A surface built from short strands and loops poses an awkward chemical problem for a helical binder. Nonpolar side chains lie among charges and exposed backbone, so covering the first risks stripping water from the others with nothing offered in return. The surface here belonged to the cytochrome b6-f complex iron-sulfur subunit from Reichenbachiella, and the binder was an 80-residue minibinder.

Target sequence: MVCLGAIAGGSVLSSCAKVYYAQYSVENNSIKIAKSEFEERSAVVVKDDRLPAPIYLLKEDESYSAVLMLCTHKECEVAPFGQELHCPCHGSEFTNKGKVLTGPAEEDLKKFKVTTNDTFIFIA

Starting binder sequence: NLKRELEALMGASPREILRQIFRKYREIRRYFLRQGGSDEEIREFFIELIELAQEAEEDEEAYEELLEFLEYFLENLKDP

Folding the sequences together gives this model.
């Protein structure tokens, strides 16, 4: 089964993707994402090969948080479920904003600065 | 003891299943290693668990796949 979420926007294979990978571009070393990516969801994942792990971008009301999905214990990639990010390597857990909840990780996930204008979100 | 606790999860919500299994991460890892499993196989188990649980919240067929995944794991826990 192939979900077309990786191909921008046109597929209404609805309910296929629990994890949404956002379309983005790079501008002045910042990741640029259209706010329209959040019209049907509150969180998106940005996968960029220049990073050691994807970015989890969460929208809450009118603000955004962006964290690196790289576990601070042994650098495994964490996966979202519910209001948390779960590390499959040693069982660490984090809030969806990257605050550590359960060890063995002891530090929060790396956070990125987020700025916006009326149309776009910029992650730096 | 681990097996019995995990068998009690058959029928629970995907969220409850994932929560309880993650609470027992060290115990599950120990059983994997005792049966000749590797750290990579343990990681793959938890990755698949997370992915199946994500799908199972909105899809009954995916929920059945989650349960089949767990049943397979439980059957392998009996080996000395």
């Amino acid at each position: 089964m192939v979900c077309l979420g990786a191909i921008a926007g046109g597929s209404v294979l609805s309910s296929c993707a629990k994890v949404y990978y956002a379309q983005y571009s790079v501008e002045n070393n910042s990741i640029k994402i259209a706010k329209s990516e959040f019209e049907e969801r509150s969180a998106v994942v940005v996968k960029d090969d220049r990073l050691p792990a994807p970015i989890y971008l969460l929208k809450e009301d009118e603000s955004y948080s962006a964290v690196l999905m790289l576990c601070t214990h042994k650098e495994c990639e964490v996966a979202p479920f519910g209001q948390e990010l779960h590390c499959p390597c040693h069982g660490s857990e984090f809030t969806n904003k990257g605050k550590v909840l359960t060890g063995p990780a002891e530090e929060d996930l790396k956070k990125f600065k987020v700025t916006t204008n009326d149309t776009f979100i910029f992650i730096a | 003891n681990l097996k019995r606790e995990l068998e009690a999860l058959m029928g629970a919500s995907p969220r409850e299943i994932l929560r309880q299994i993650f609470r027992k991460y060290r115990e599950i890892r120990r059983y994997f290693l005792r049966q000749g499993g590797s750290d990579e196989e343990i990681r793959e188990f938890f990755i698949e668990l997370i992915e199946l649980a994500q799908e199972a919240e909105e899809d009954e067929e995916a929920y059945e796949e989650l349960l089949e995944f767990l049943e397979y794991f439980l059957e392998n826990l009996k080996d000395p």

All structures and binding outcomes here were computed, and none was measured.

The first variant put asparagine in place of Phe22 and lysine in place of Tyr25 on binder helix 2, with methionine in place of Ile47 on helix 3. The starting design had no reliable placement on the target, so the old residues had no assignable contacts. Predicted binding was impaired. The variant could not be placed either, leaving the cost unexplained.

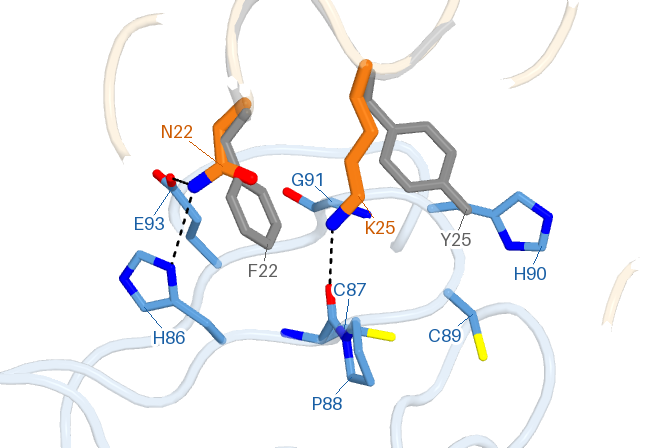
Lysine in place of Tyr25 and asparagine in place of Phe22 near target His86, His90 and Glu93, with the old binder laid onto the new pose (old side chains gray, new ones orange, target residues blue). Only one of the repeated predictions is pictured each time, with dashes for its possible hydrogen bonds; only those that persist from model to model count as bonds in the text.

Next came asparagine in place of Phe46, glutamine in place of Glu55 and serine in place of Glu58, all on helix 3 and without known partners. This set underperformed the parent sequence in the calculation. It shed an aromatic ring and two negative charges, but no trustworthy complex showed which loss mattered.

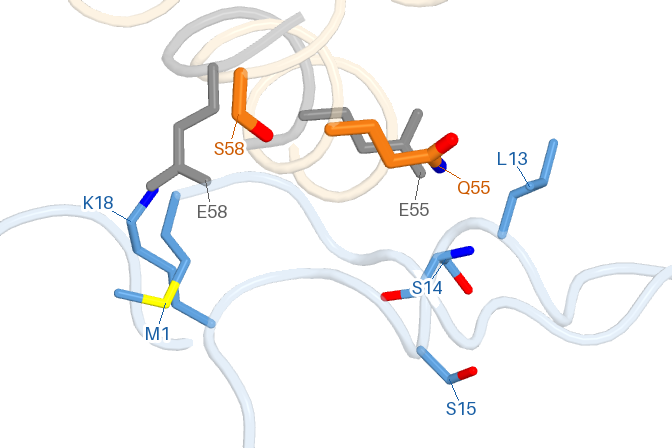
Glutamine in place of Glu55 and serine in place of Glu58, near target Ser14, Ser15 and Lys18.

Given serine in place of Ala53 on helix 3, the variant was expected to bind about as well as the parent sequence. The added hydroxyl left the docking unresolved and was not kept.

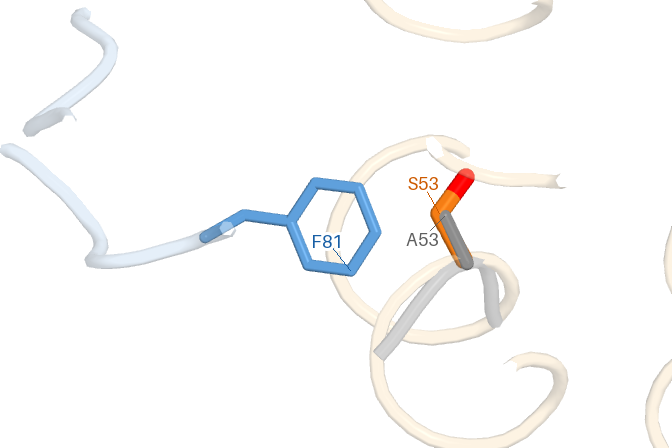
Serine in place of Ala53, beside target Phe81.

The binder then received methionine in place of Pro14 on helix 2, with methionine in place of Arg43 and aspartate in place of Glu57 on helix 3. Modelled binding weakened, again with no dependable contacts before or after. Aspartate suits a helix less well than glutamate, which may have contributed.

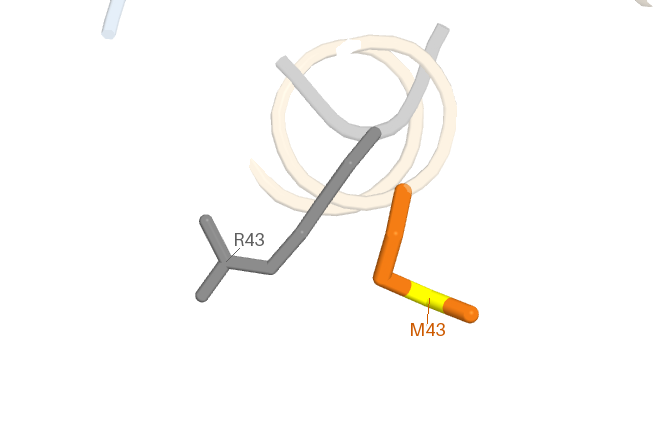
Methionine in place of Arg43, with the old binder laid onto the new pose and no target residue close enough to draw.

Arginine in place of Glu55 reversed a charge on helix 3. This variant roughly matched the parent sequence in predicted binding. Its position on the target remained uncertain, and the starting sequence stayed the parent.

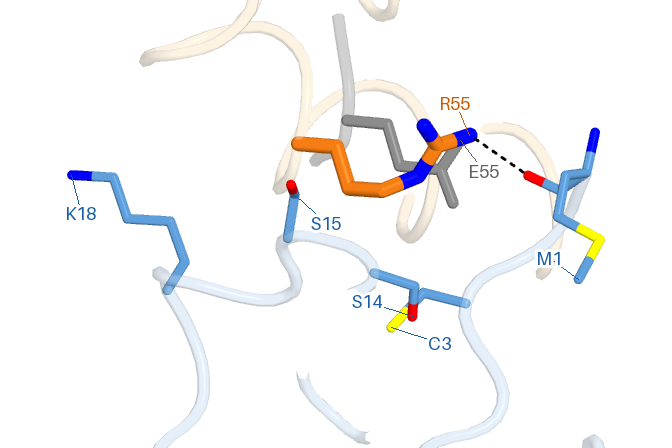
Arginine in place of Glu55, near target Ser14, Ser15 and Lys18.

Given histidine in place of Tyr25 on helix 2, and glutamine in place of both Arg43 and Ile47 on helix 3, the next variant was expected to surpass the parent sequence. A credible complex now appeared. Binder His25 rested against target His90 and Gly91, and binder Gln43 against target Pro88 and Cys89, while binder Gln47 only grazed target Ala79 and Pro88. A compact ring able to form hydrogen bonds plausibly suited the backbone of this loop, although no change could be credited alone. All three were carried forward.

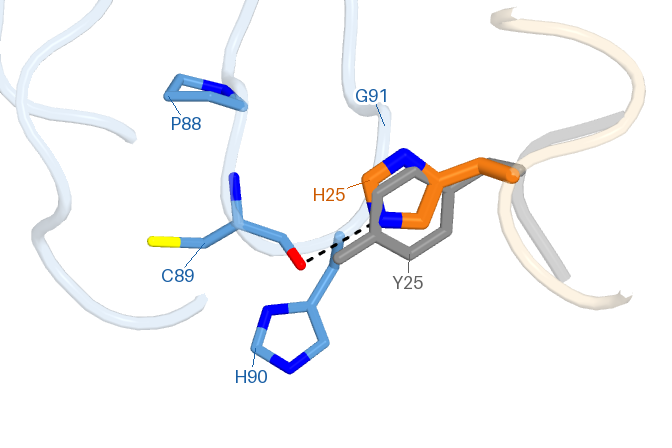
Histidine in place of Tyr25, beside target Pro88, Cys89, His90 and Gly91.

On this new parent sequence came lysine in place of Arg15 on helix 2, with arginine in place of Ile42 and tyrosine in place of Phe46 on helix 3. Arg15 had lain against target Phe81 and Gly82, Ile42 had brushed target Pro88 and Cys89, and Phe46 had covered that proline. Predicted binding was severely impaired, and the defined placement vanished. A new charge and hydroxyl beside the nonpolar proline ring may have been costly to bury.

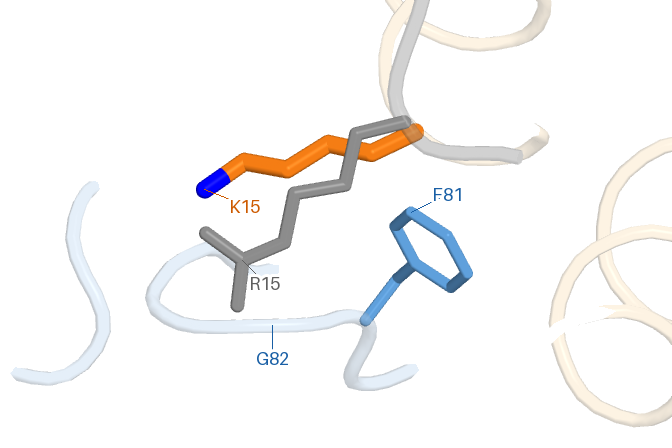
Lysine in place of Arg15, near target Phe81 and Gly82.

Glutamate in place of Arg30 altered a helix 2 position with no persistent target contact. The variant stood about level with the parent sequence in the calculation and was not retained. The glutamate found no steady partner either, probably explaining why the charge reversal mattered so little.

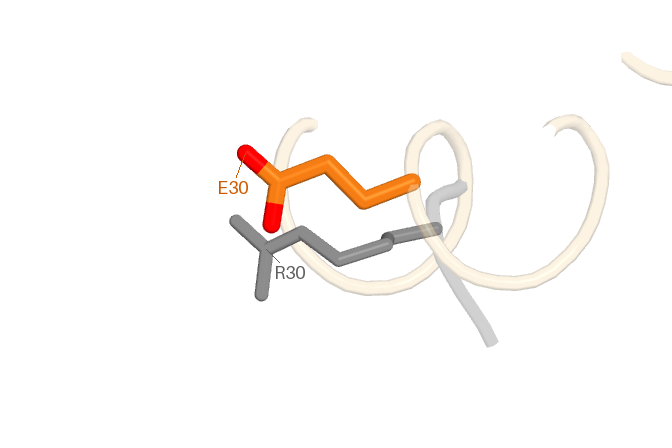
Glutamate in place of Arg30, with no target residue near enough to be shown.

Another variant put glutamate in place of Arg15, lysine in place of Arg19 and methionine in place of Ile21, all on helix 2. Only Arg15 had consistently touched the target, at Phe81 and Gly82. The variant was expected to bind far better and became the parent sequence. Glu15 still lay on target Phe81, while the other two residues made no lasting contact. Those contacts did not explain so large a gain. Altered charge balance or a steadier helix could have contributed, but the changes were never separated.

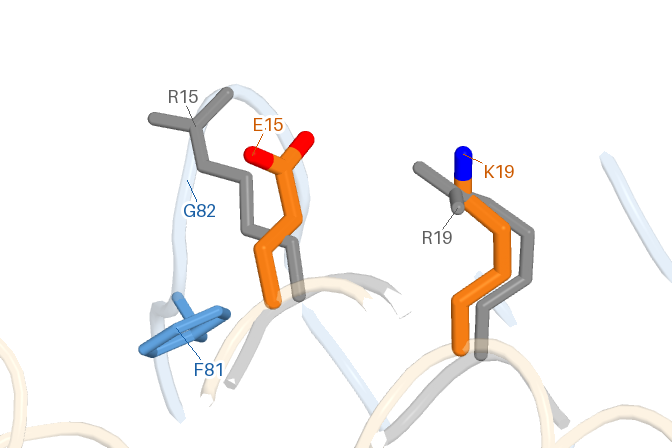
Glutamate in place of Arg15 and lysine in place of Arg19, with target Phe81 and Gly82.

Helix 3 then took tryptophan in place of Phe46, phenylalanine in place of Glu51 and arginine in place of Glu58. Phe46 had covered target Pro88, Glu51 had lacked a regular partner, and Glu58 had formed a salt bridge with target Lys18. A large loss of predicted binding followed, and no reliable complex remained. Tryptophan may have been too bulky over the proline, and arginine would have faced the lysine with a like charge.

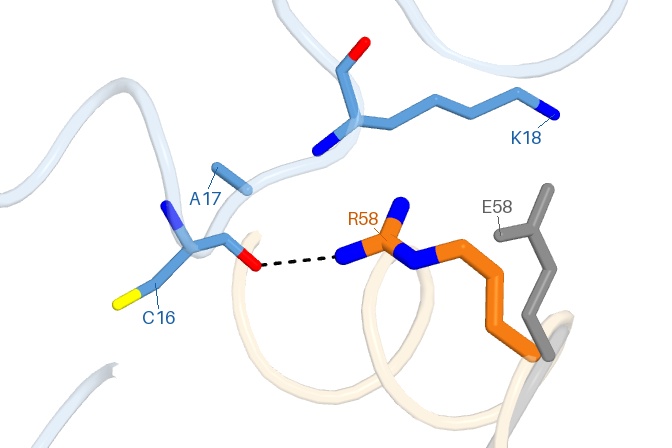
Arginine in place of Glu58, near target Cys16, Ala17 and Lys18.

The following set was lysine in place of Leu18 and alanine in place of Arg29 on helix 2, with glutamate in place of Gln47 on helix 3. Leu18 had nestled against target Phe81 and His86, Arg29 had leaned on target His90, and Gln47 had skimmed target Ala79 and Pro88. The variant greatly underperformed the parent sequence in the prediction and could not be docked convincingly. Putting a charge where leucine met two rings was a likely penalty, as was shortening the side chain that reached His90.

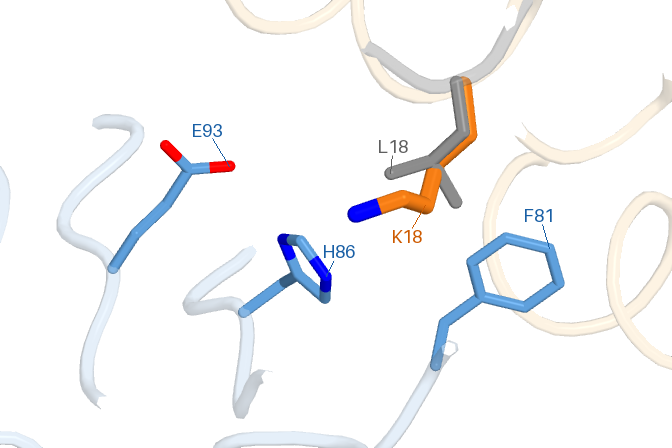
Lysine in place of Leu18 near target Phe81, His86 and Glu93, with the variant laid onto the earlier design's pose.

Isoleucine in place of Glu51, glycine in place of Ala53 and arginine in place of Glu58 came together on helix 3. Glu51 had no stable contact, Ala53 had sat on target Phe81, and Glu58 had paired with target Lys18. The variant was expected to fall far short of the parent sequence. Gly53 scarcely reached Phe81, and Arg58 merely brushed target Ala17, with the salt bridge gone. On helix 2, Glu15 lost target Phe81, Leu18 lost target His86, and Phe22 traded target Glu93 for Pro88. Losing both a methyl group and an ion pair may have shifted the whole interface.

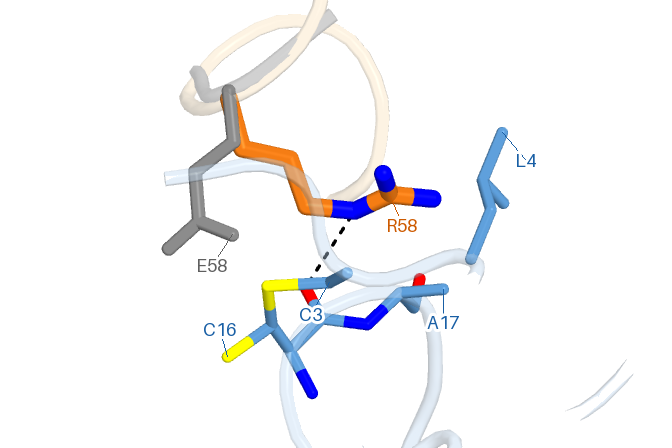
Arginine in place of Glu58 near target Cys16 and Ala17, with the old binder laid onto the new pose.

The binder was next given tryptophan in place of Arg29 on helix 2, with methionine in place of Gln54 and lysine in place of Glu55 on helix 3. Arg29 had contacted target His90, and Glu55 had just reached target Lys18. Gln54 had lain against target Lys18 and Phe81 while hydrogen bonding to the backbone of target Pro80. Computed binding deteriorated sharply, leaving no dependable pose. Methionine could not replace that hydrogen bond, one plausible cause alongside the added bulk and positive charge.

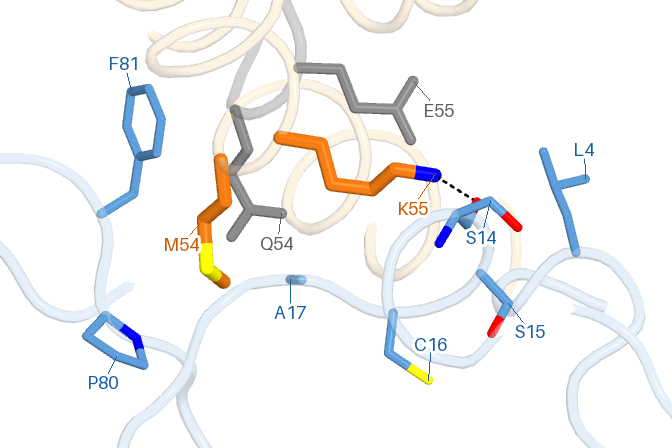
Methionine in place of Gln54 and lysine in place of Glu55, near target Ala17, Pro80 and Phe81.

A further helix 3 set placed glutamine in place of Ile50, phenylalanine in place of Glu51 and glutamine in place of Glu58. Ile50 had rested on target Ala79, Glu51 had no steady partner, and Glu58 had bridged to target Lys18. In predicted binding this variant trailed the parent sequence by a wide margin, and its placement became uncertain. A nonpolar contact had turned polar and an ion pair had lost its acid, either of which could have been responsible.

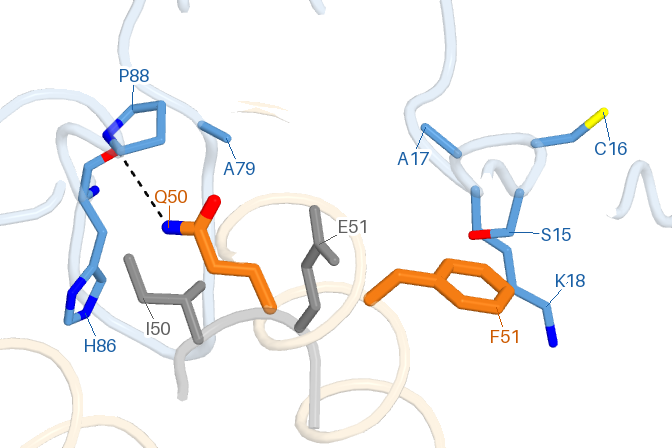
Glutamine in place of Ile50 and phenylalanine in place of Glu51, near target Lys18, Ala79 and Pro88.

Arginine in place of Gln43 restored the starting residue where glutamine had contacted target Pro88 and Cys89. With this change alone, the variant was expected to surpass the parent sequence, and it was carried forward. Arginine touched the same residues, so its advantage may have come from greater length or from its charge. The earlier gain that included Gln43 therefore probably owed more to His25, Gln47 or both.

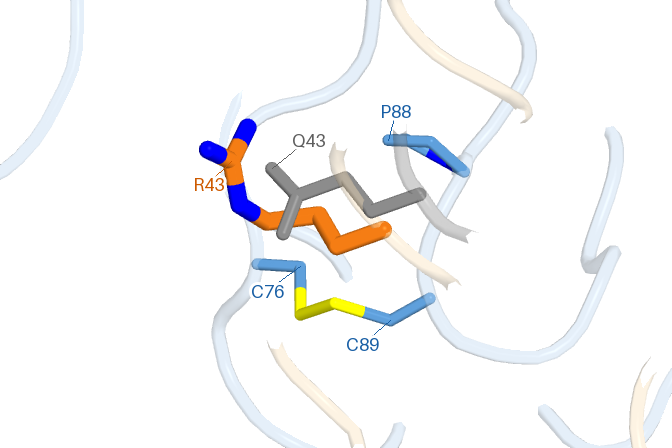
Arginine in place of Gln43, beside target Cys76, Pro88 and Cys89.

Helix 3 was then changed by valine in place of Ile42, glutamine in place of Arg43 and histidine in place of Gln54. The first two had touched target Pro88 and Cys89, Ile42 only lightly, while Gln54 had engaged target Lys18, Pro80 and Phe81. Predicted binding dropped steeply. Val42 and Gln43 kept their predecessors' partners, and His54 retained Phe81 and the Pro80 hydrogen bond but met target Ala17 instead of Lys18. Binder Phe22 gained target Pro88. These modest shifts hardly explained the size of the loss, though giving up arginine probably contributed.

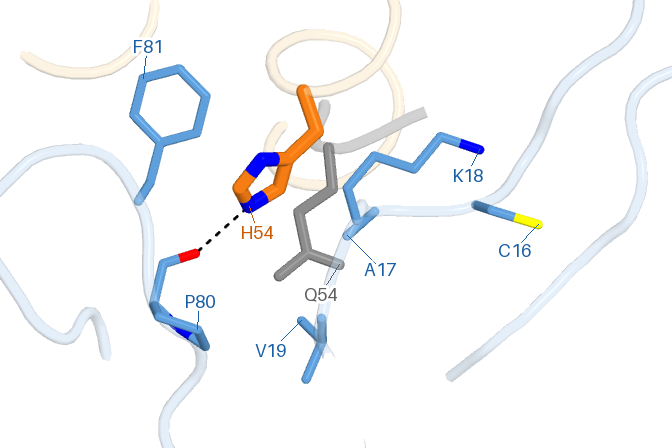
Histidine in place of Gln54, near target Ala17, Lys18, Pro80 and Phe81.

Glutamine in place of Arg43 and histidine in place of Gln54 were also combined with glutamine in place of Glu57, a helix 3 residue that had lain against target Phe81. This set was computed to underperform the parent sequence heavily. Gln43 and Gln57 preserved the old contacts, and His54 held target Pro80 and Phe81 but not Lys18. Binder Phe22 exchanged target Glu93 for Pro88. Suspicion fell on the two changes shared with the preceding variant.

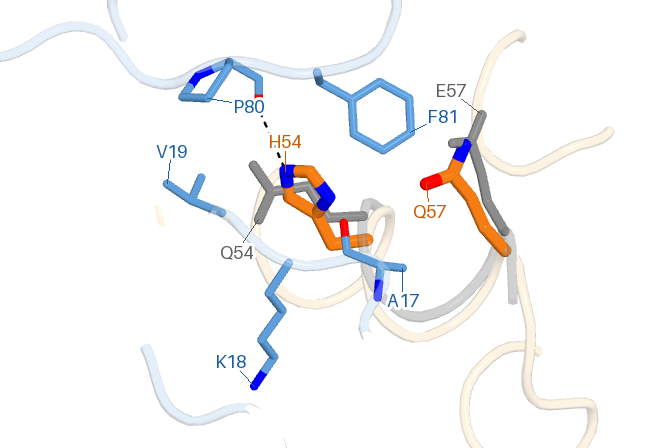
Histidine in place of Gln54 and glutamine in place of Glu57, near target Lys18, Pro80 and Phe81.

Given only histidine in place of Gln54, the partner of target Lys18, Pro80 and Phe81, the variant was expected to fall short of the parent sequence, though less severely than those combinations. His54 contacted Lys18 and Phe81, but its hydrogen bond went to the backbone of target Ala17. Binder Phe22 gained target Pro88 and binder Glu58 gained Ala17, without making up the difference. Since histidine variants fared worse with or without the Pro80 bond, the rigid ring probably fitted here less well than a flexible amide.

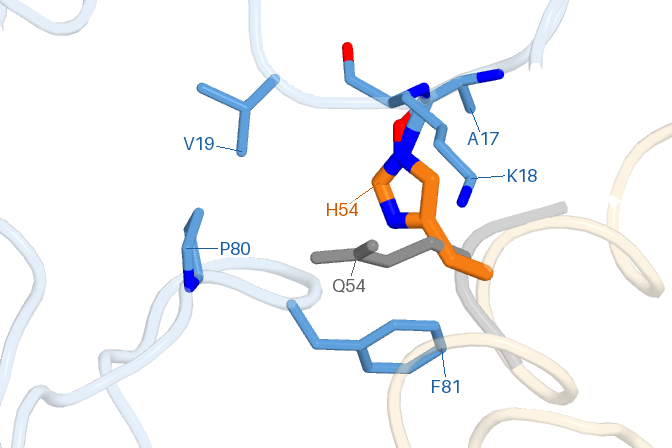
Histidine in place of Gln54, with target Ala17, Lys18, Val19, Pro80 and Phe81.

The best design overall was the variant that restored Arg43. It differed from the start by Glu15, Lys19, Met21, His25 and Gln47, and was predicted to bind far better, through a confidently modelled interface.

Final binder sequence: NLKRELEALMGASPEEILKQMFRKHREIRRYFLRQGGSDEEIREFFQELIELAQEAEEDEEAYEELLEFLEYFLENLKDP

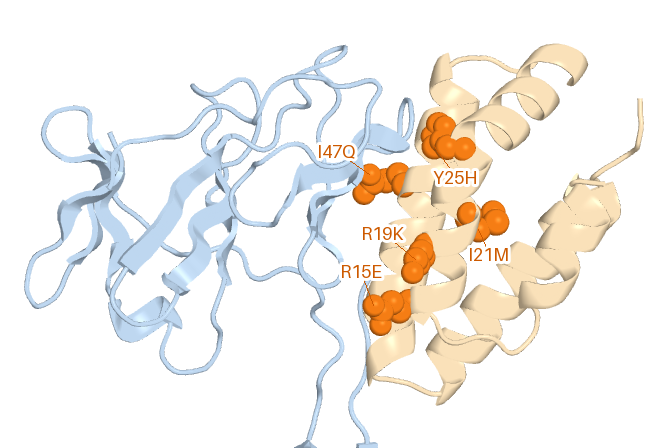
The whole final complex, with the target pale blue, the binder pale orange and side chains that differ from the start as orange spheres.

The predictions favored a binder whose second and third helices covered two neighbouring patches. Around target Phe81 lay binder Glu15, Leu18, Ala53, Gln54 and Glu57, with binder Ile50 on target Ala79. This patch appeared to suit aliphatic side chains at 18 and 50, a small one at 53, and a flexible amide at 54 to reach the backbone of target Pro80. At the second patch, binder Phe22 spread over target His86, Cys87, Gly91 and Glu93, while the polar ring of binder His25 hydrogen bonded to the backbone of target Pro88 and Gly91. Binder Phe46 covered that proline, and the long arginines at 29 and 43 lay along the loop.

The clearest predicted preferences, each isolated by a single change, were arginine over glutamine at 43 and glutamine over histidine at 54. More tentatively, the grouped changes argued against charge at 18, polarity at 50, glycine at 53 and enlarged rings at 46. They also favored keeping glutamate at 58, although in the final model it rested on target Ser15 and no longer paired with target Lys18.